User: The target is a bacterial DUF1667 domain-containing protein.

Target sequence: MNEAKTLTCIVCPIGCTIDIKKENNGFMINGNKCKRGEKYAIEELTAPKRIVTTTVKVNNSVHPVVSVKTSEPVPKEKIFDIMEVISNTEVTAPVKIGDIIVKDILDTGVDIVATRNAKEI

Starting nanobody, numbered sequentially along its chain: EVQLVESGGGLVQAGGSLRLFCAASGFTSVSAYSAWLRQAPGKRREWVALILKRSPPKYADSVKDRFTISRDNAKNTVSLQMNSLKPEDTAIYFCARFMAGGDSLWGQGTQVTVSS

Backbone model:
Amino acid sequence: MNEAKTLTCIVCPIGCTIDIKKENNGFMINGNKCKRGEKYAIEELTAPKRIVTTTVKVNNSVHPVVSVKTSEPVPKEKIFDIMEVISNTEVTAPVKIGDIIVKDILDTGVDIVATRNAKEI
Amino acid sequence: EVQLVESGGGLVQAGGSLRLFCAASGFTSVSAYSAWLRQAPGKRREWVALILKRSPPKYADSVKDRFTISRDNAKNTVSLQMNSLKPEDTAIYFCARFMAGGDSLWGQGTQVTVSS
């Protein structure tokens, strides 16, 4: 994970393919065309982030759960805690796609949003 | 209207203990989790401990085995026992309750200062 990685830089339209490898005293980086791409590659190697998708319990609906996701990628090391909070969360129908289920989860600045509708009984 | 009020903060020597309390008045909570968070000077706010509906409490790695969160449903309070305090625990501590649908309730914060 932190050993070596190939990335596509997303900081500008060029979309450089960047190879990055951790060394004893820093990083070996090839393929970036600017310093912003270098910084991006270091952050991706050292601070990986992921979108989380799961379900949340729904009350007052024929559906027992509704699918949800994080609105933005979250730090990989926080995923387990985020999933535990979601598994302990309940919502009451109706739920519409895009509804915020949990705002700013665990002080990450990231919301949990519904990805399906759940109609009330 | 629902309000959260923290208490129990103060100055304590390193290695000492302190217990924080968070009381809610008029609170009605369904599908919420409760947390203690802290913000040290110049730092981002971070969660410290969580009380969950169906799972054991969770703790940030920096406070695990030193802090204990508990809930008294009869008094509608959440507390945080802080043992073996270190200077890096110095912060304003907030209690918060998070409800489905994006609403959250926050206390005003209580200062904890740990001197070396």

All structures and binding effects here are inferred from computer predictions, not measured.

Tell me plainly whether serine 55 to lysine, in the binder's CDR2, helps or harms binding.

Expert: It harms predicted binding. Ser55 hydrogen-bonds to target Asn88 through both backbone and side chain, whereas the lysine variant cannot be placed reliably. A long, charged side chain probably cannot replace that short polar link.

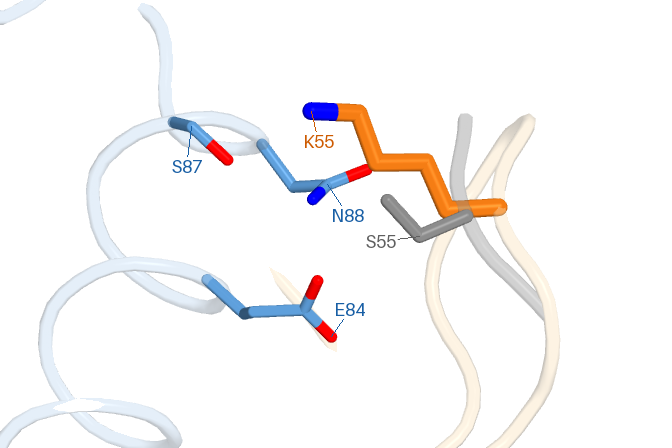
Serine 55 to lysine, overlaid on the earlier pose, with the old side chain gray, the new one orange, and target Glu84, Ser87 and Asn88 blue. The close-ups each come from a single predicted structure, whose polar contacts are dashed; the discussion ignores those that don't recur across predictions.

User: Does lysine 58 to methionine, in CDR2, leave binding unchanged?

Expert: Yes, predicted binding is about the same. Methionine gives up the salt bridges to target Asp81 and Glu84 but still rests against both, suggesting the charge is dispensable. The starting sequence remains the working design.

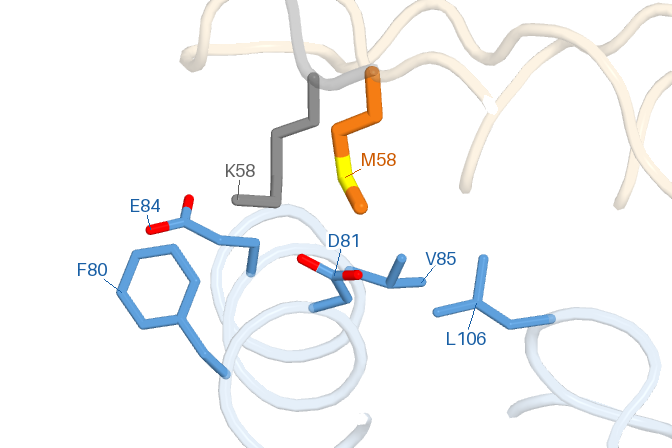
Lysine 58 to methionine, near target Asp81 and Glu84.

User: Serine 55 to alanine: keep or toss?

Expert: Toss; modelled binding worsens, with no dependable placement. Alanine is small but lacks the hydroxyl that bonds to target Asn88, so the lost hydrogen bond could explain both results at this position.

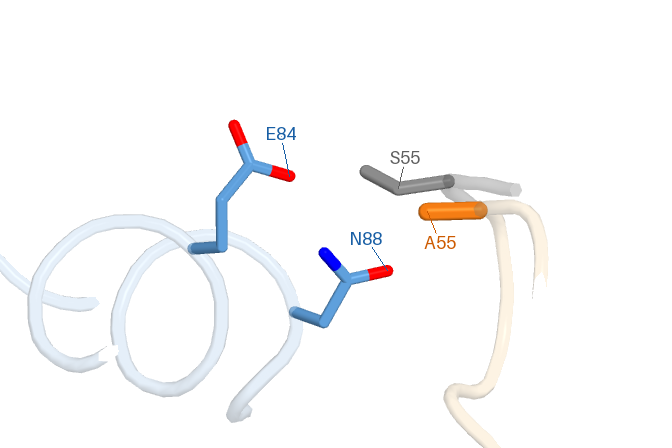
Serine 55 to alanine, near target Glu84 and Asn88.

User: Say whether this set raises binding: tyrosine 33 to alanine in CDR1, with leucine 52 to phenylalanine, lysine 53 to arginine and arginine 54 to lysine in CDR2.

Expert: It doesn't; it lowers predicted binding and leaves the docking uncertain. Beforehand, Tyr33 and Leu52 lie against target Val85, while Lys53 and Arg54 form salt bridges with target Glu90. No single substitution can be blamed.

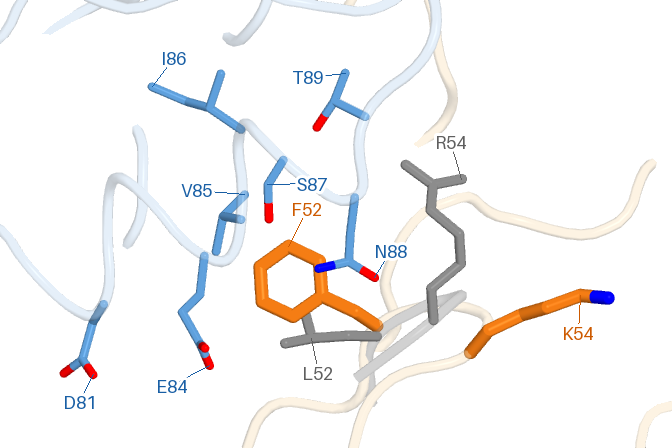
Leucine 52 to phenylalanine and arginine 54 to lysine, overlaid near target Val85, Ser87 and Asn88.

User: Should I expect leucine 52 to phenylalanine, proline 56 to asparagine and proline 57 to threonine in CDR2, plus glycine 101 to tyrosine in CDR3, to leave binding intact or change it?

Expert: Expect a change for the better. Phe52 keeps leucine's contacts with target Val85 and Asn88, Asn56 adds a hydrogen bond to that same asparagine, and position 57 still makes no lasting contact. Tyr101 trades glycine's backbone bond with target Ile101 for packing against target Val91, while binder Arg54 lets go of target Ser87 and Asn88. The credit belongs to the group, and all four enter the working design.

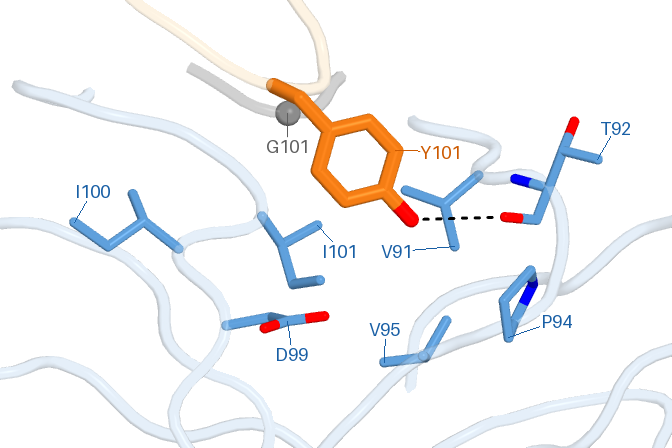
Glycine 101 to tyrosine, near target Val91, Asp99 and Ile101.

User: Does tyrosine 33 to tryptophan help or harm?

Expert: It harms computed binding. Both rings meet target Val85, but tryptophan lacks tyrosine's hydrogen bond to the backbone of target Leu106. Binder Arg54 also loses its salt bridge to target Glu90, and new contacts from binder Tyr101 apparently do not compensate.

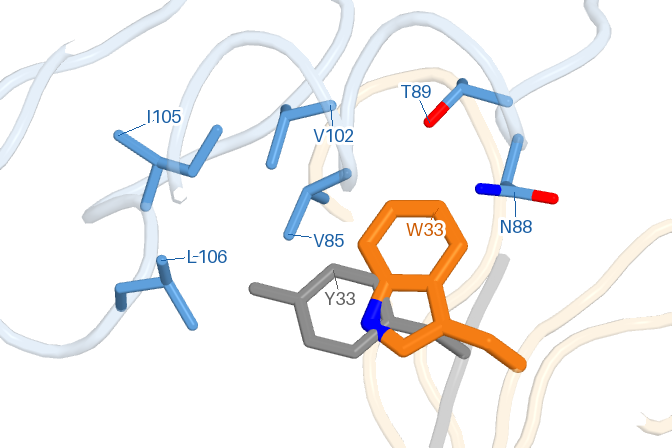
Tyrosine 33 to tryptophan, near target Val85 and Leu106.

User: Is binding unchanged by phenylalanine 52 to tryptophan, lysine 58 to methionine, tyrosine 101 to proline and aspartate 103 to asparagine together?

Expert: No, predicted binding falls sharply, and no clear complex forms. CDR3 loses the ring against target Val91 and the charge paired with target Lys103, while tryptophan may crowd the target helix. This trial cannot separate those effects.

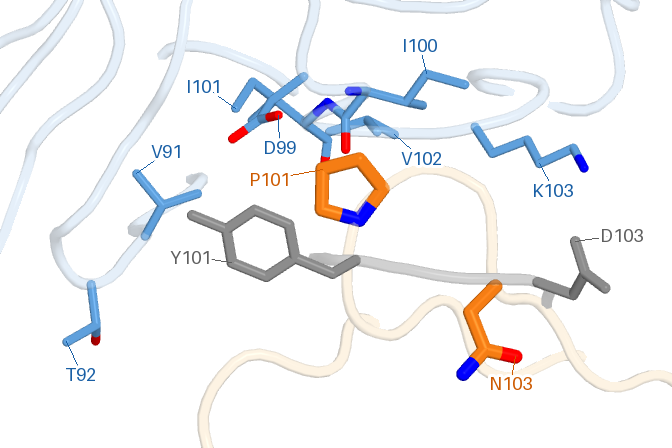
Tyrosine 101 to proline and aspartate 103 to asparagine, overlaid near target Val91 and Lys103.

User: Phenylalanine 52 to tyrosine: keep or toss?

Expert: Toss; predicted binding worsens. Either ring sits against target Val85 and Asn88, so the contacts do not explain the hydroxyl's cost.

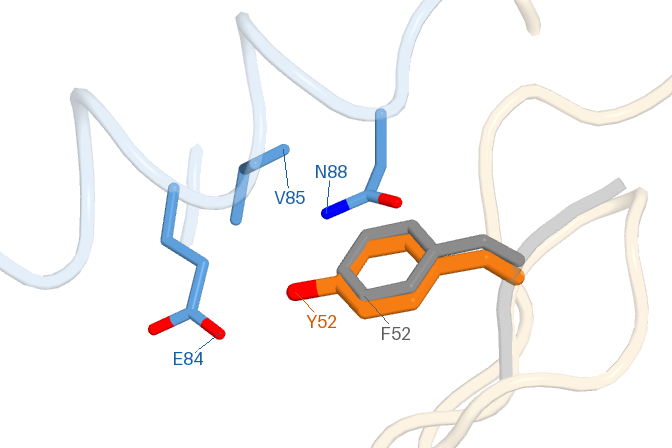
Phenylalanine 52 to tyrosine, near target Val85 and Asn88.

User: Say whether tyrosine 33 to aspartate raises binding.

Expert: It doesn't; modelled binding drops steeply, with no settled placement. A short acid probably cannot cover target Val85 or reach the backbone of target Leu106 as tyrosine does, and it brings charge to a hydrophobic patch.

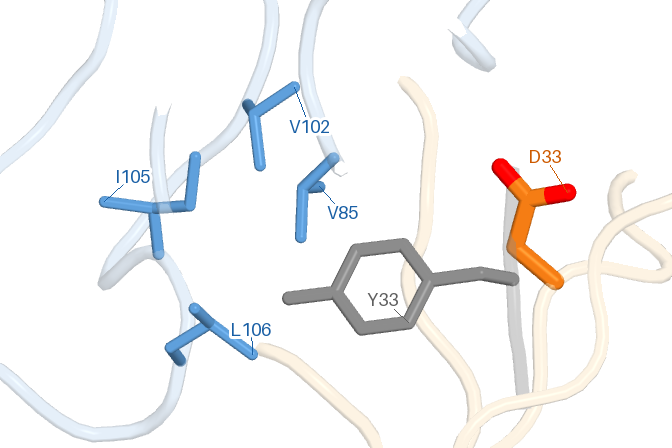
Tyrosine 33 to aspartate, overlaid near target Val85 and Leu106.

User: On the current working design, should I expect lysine 58 to methionine to leave binding intact or change it?

Expert: Expect it to improve binding. The salt bridges to target Asp81 and Glu84 go again, but methionine now extends its packing to target Val85 and Leu106. That hydrophobic reach may explain why a previously neutral substitution helps in this background. Met58 joins the working design.

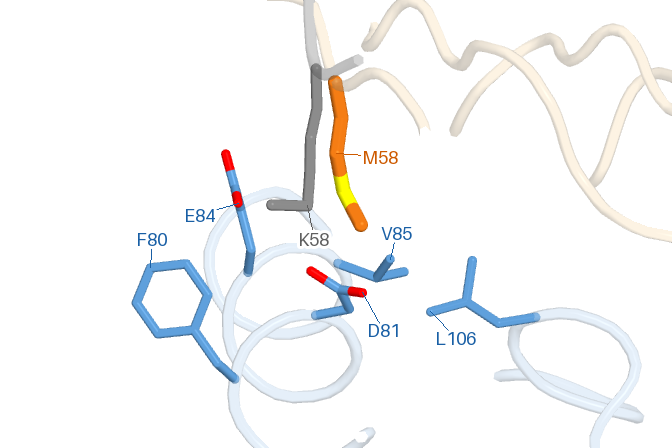
Lysine 58 to methionine, near target Asp81, Glu84, Val85 and Leu106.

User: Tell me whether alanine 32 to aspartate, lysine 53 to proline, alanine 100 to proline and glycine 102 to glutamate, spanning all three CDRs, help or harm.

Expert: They harm predicted binding greatly, leaving the complex unresolved. Beforehand, Ala100 rests on target Val91, and the others touch the target lightly at most. Adding prolines and replacing a flexible glycine may distort the loops.

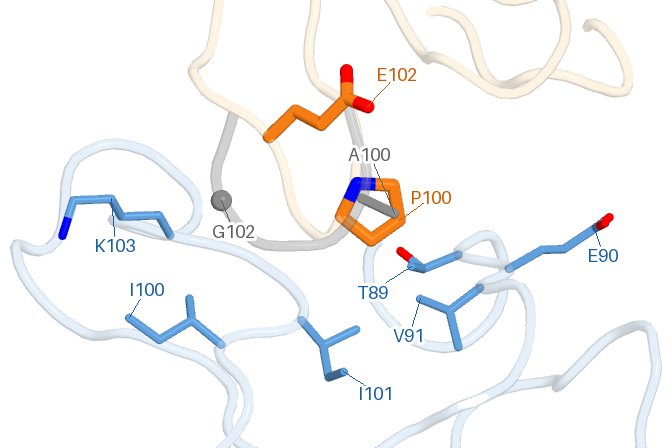
Alanine 100 to proline and glycine 102 to glutamate, overlaid near target Val91, Ile101 and Lys103.

User: Does alanine 100 to leucine, in CDR3, leave binding unchanged?

Expert: No, predicted binding rises greatly. Where alanine meets target Val91, leucine brushes a wider strand surface: target Thr89, Glu90, Val91, Ile101 and Val102. Binder Tyr101 loses hydrogen bonds, but binder Tyr33, Phe98 and Asp103 gain contacts with target Leu106, Asp104 and Lys103, respectively. Leucine's own contacts are light, so it may act by seating the loop better. The working design takes Leu100.

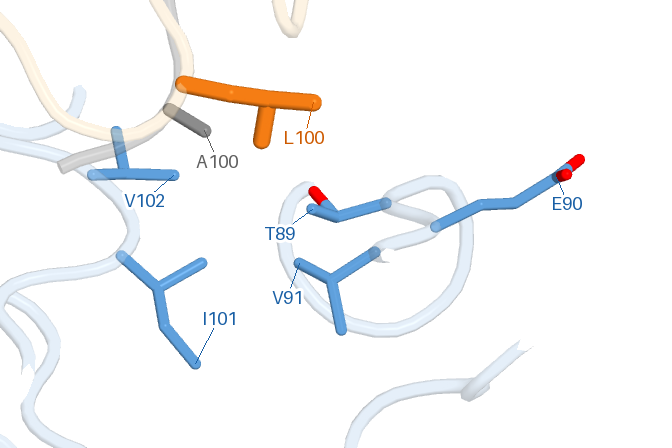
Alanine 100 to leucine, with the old binder overlaid on the new pose, near target Val91, Ile101 and Val102.

User: Lysine 53 to asparagine, phenylalanine 98 to isoleucine, leucine 100 to tyrosine and aspartate 103 to glycine: keep or toss?

Expert: Toss; computed binding is far worse, without a trustworthy placement. CDR3 gives up its ring against target Asp104 and its salt bridge to target Lys103, and tyrosine may overfill leucine's space. Any of these could contribute.

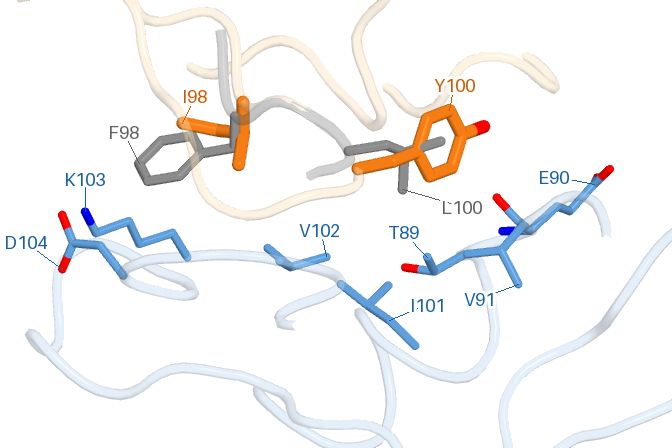
Leucine 100 to tyrosine and phenylalanine 98 to isoleucine, overlaid near target Val91, Val102 and Asp104.

User: Say whether methionine 99 to leucine, in CDR3, raises binding.

Expert: It doesn't; predicted binding is essentially flat. Both side chains only graze target Ile101 and Val102, so little seems to depend on the difference. Met99 stays.

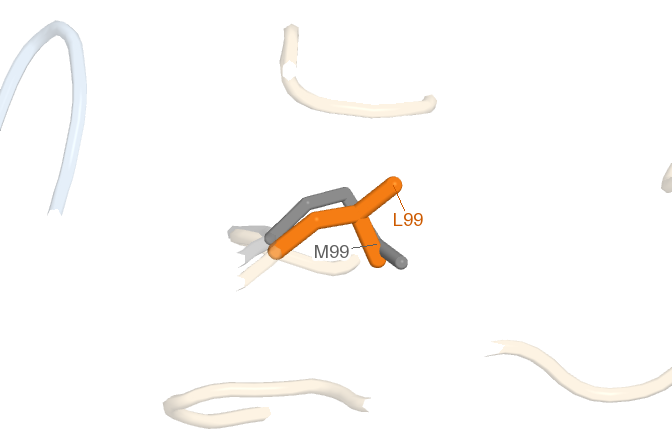
Methionine 99 to leucine, with no target residue close enough to draw.

User: Should I expect leucine 100 to isoleucine to leave binding intact or change it?

Expert: Expect it to stay about intact. Isoleucine skims the same target residues, suggesting that either branched hydrophobic shape fits. Gains elsewhere, including a salt bridge from binder Lys53 to target Glu90, bring no clear benefit. Leu100 stays.

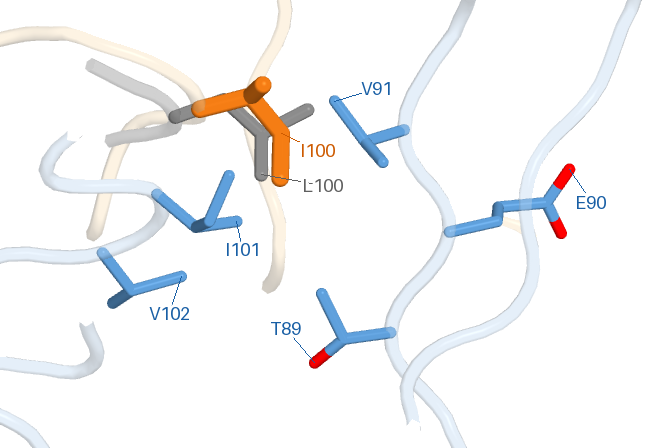
Leucine 100 to isoleucine, near target Val91, Ile101 and Val102.

User: Does serine 104 to histidine, in CDR3, help or harm?

Expert: It harms modelled binding. Serine hardly reaches target Asp104, whereas histidine presses against target Lys103 and Asp104 and hydrogen-bonds to the lysine's backbone. These added contacts leave the decline unexplained.

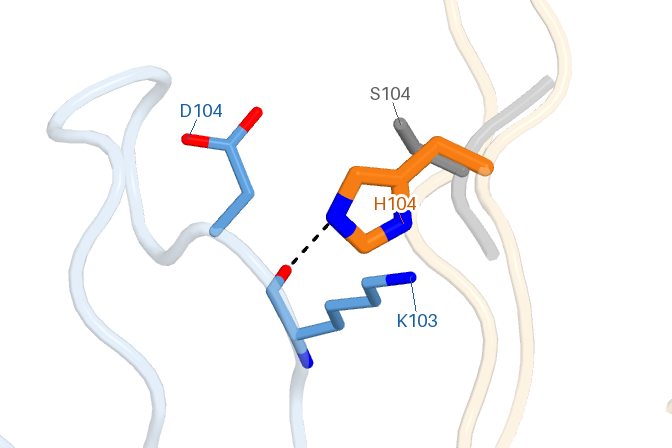
Serine 104 to histidine, near target Lys103 and Asp104.

User: Do arginine 54 to lysine, methionine 58 to lysine, leucine 100 to proline and tyrosine 101 to phenylalanine leave binding unchanged?

Expert: No, predicted binding goes far down. Lys54 loses the salt bridge to target Glu90, and Lys58 regains its salt bridges but leaves target Val85. Pro100 skims less of the strands, and Phe101 lacks the backbone bond to target Ile101. The damage may be cumulative.

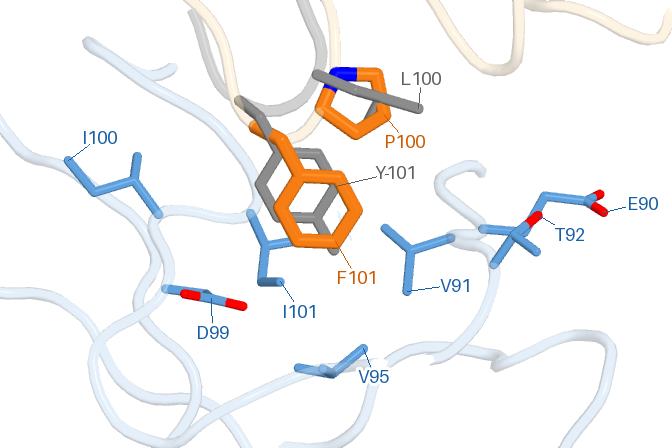
Tyrosine 101 to phenylalanine and leucine 100 to proline, near target Val91, Asp99 and Ile101.

User: Leucine 50 to threonine, in CDR2: keep or toss?

Expert: Toss; predicted binding is much worse, and the binder finds no definite position. Leu50 lies against target Leu106, a hydrophobic contact that the shorter, more polar threonine probably cannot maintain.

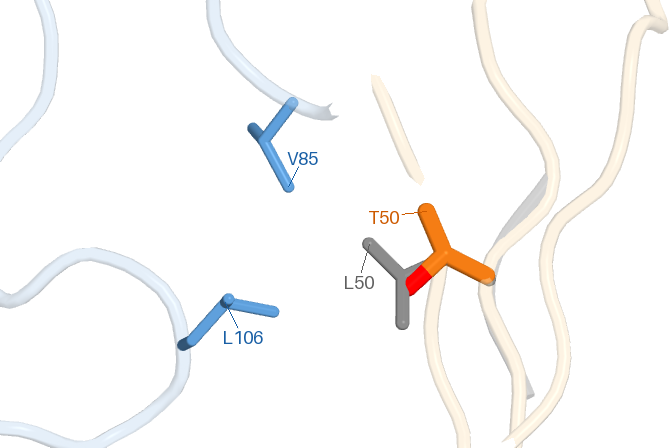
Leucine 50 to threonine, overlaid near target Val85 and Leu106.

User: Which design is best overall?

Expert: The working design carrying Phe52, Asn56, Thr57, Met58, Leu100 and Tyr101, which is predicted to bind far better than the start.

Its sequence: EVQLVESGGGLVQAGGSLRLFCAASGFTSVSAYSAWLRQAPGKRREWVALIFKRSNTMYADSVKDRFTISRDNAKNTVSLQMNSLKPEDTAIYFCARFMLYGDSLWGQGTQVTVSS

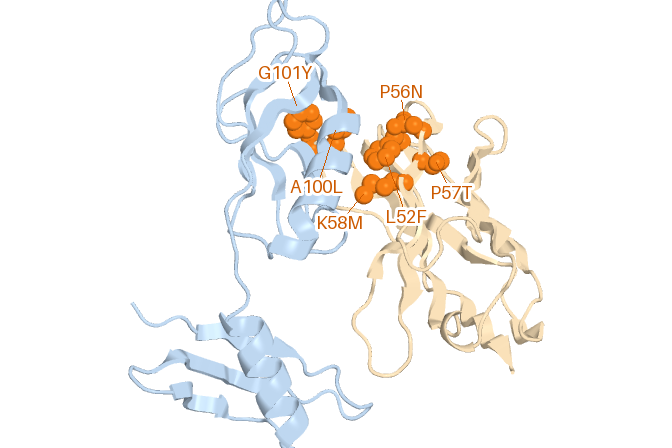
The whole final complex, with the target pale blue, the binder pale orange and the substituted side chains as orange spheres.

User: What does this target want from a binder?

Expert: The predictions favor hydrophobic cover over target Val85 and Leu106, supplied by binder Tyr33, Trp47, Leu50, Phe52 and Met58, with Tyr33 also bonding to the target backbone. Along the target strands, they favor leucine or isoleucine at binder position 100, beside Tyr101. Polar contacts surround these patches: binder Ser55 and Asn56 suit the region around target Asn88, and binder Arg44, Arg45, Arg54 and Asp103 pair with target Glu44, Asp107, Glu90 and Lys103, respectively, though no trial isolates those salt bridges.

On the binder, the predictions argue against short polar residues at 33 or 50, tryptophan at 33, tyrosine at 52, alanine or lysine at 55, and histidine at 104. Prolines in CDR3 also look risky, although they appear only alongside other substitutions.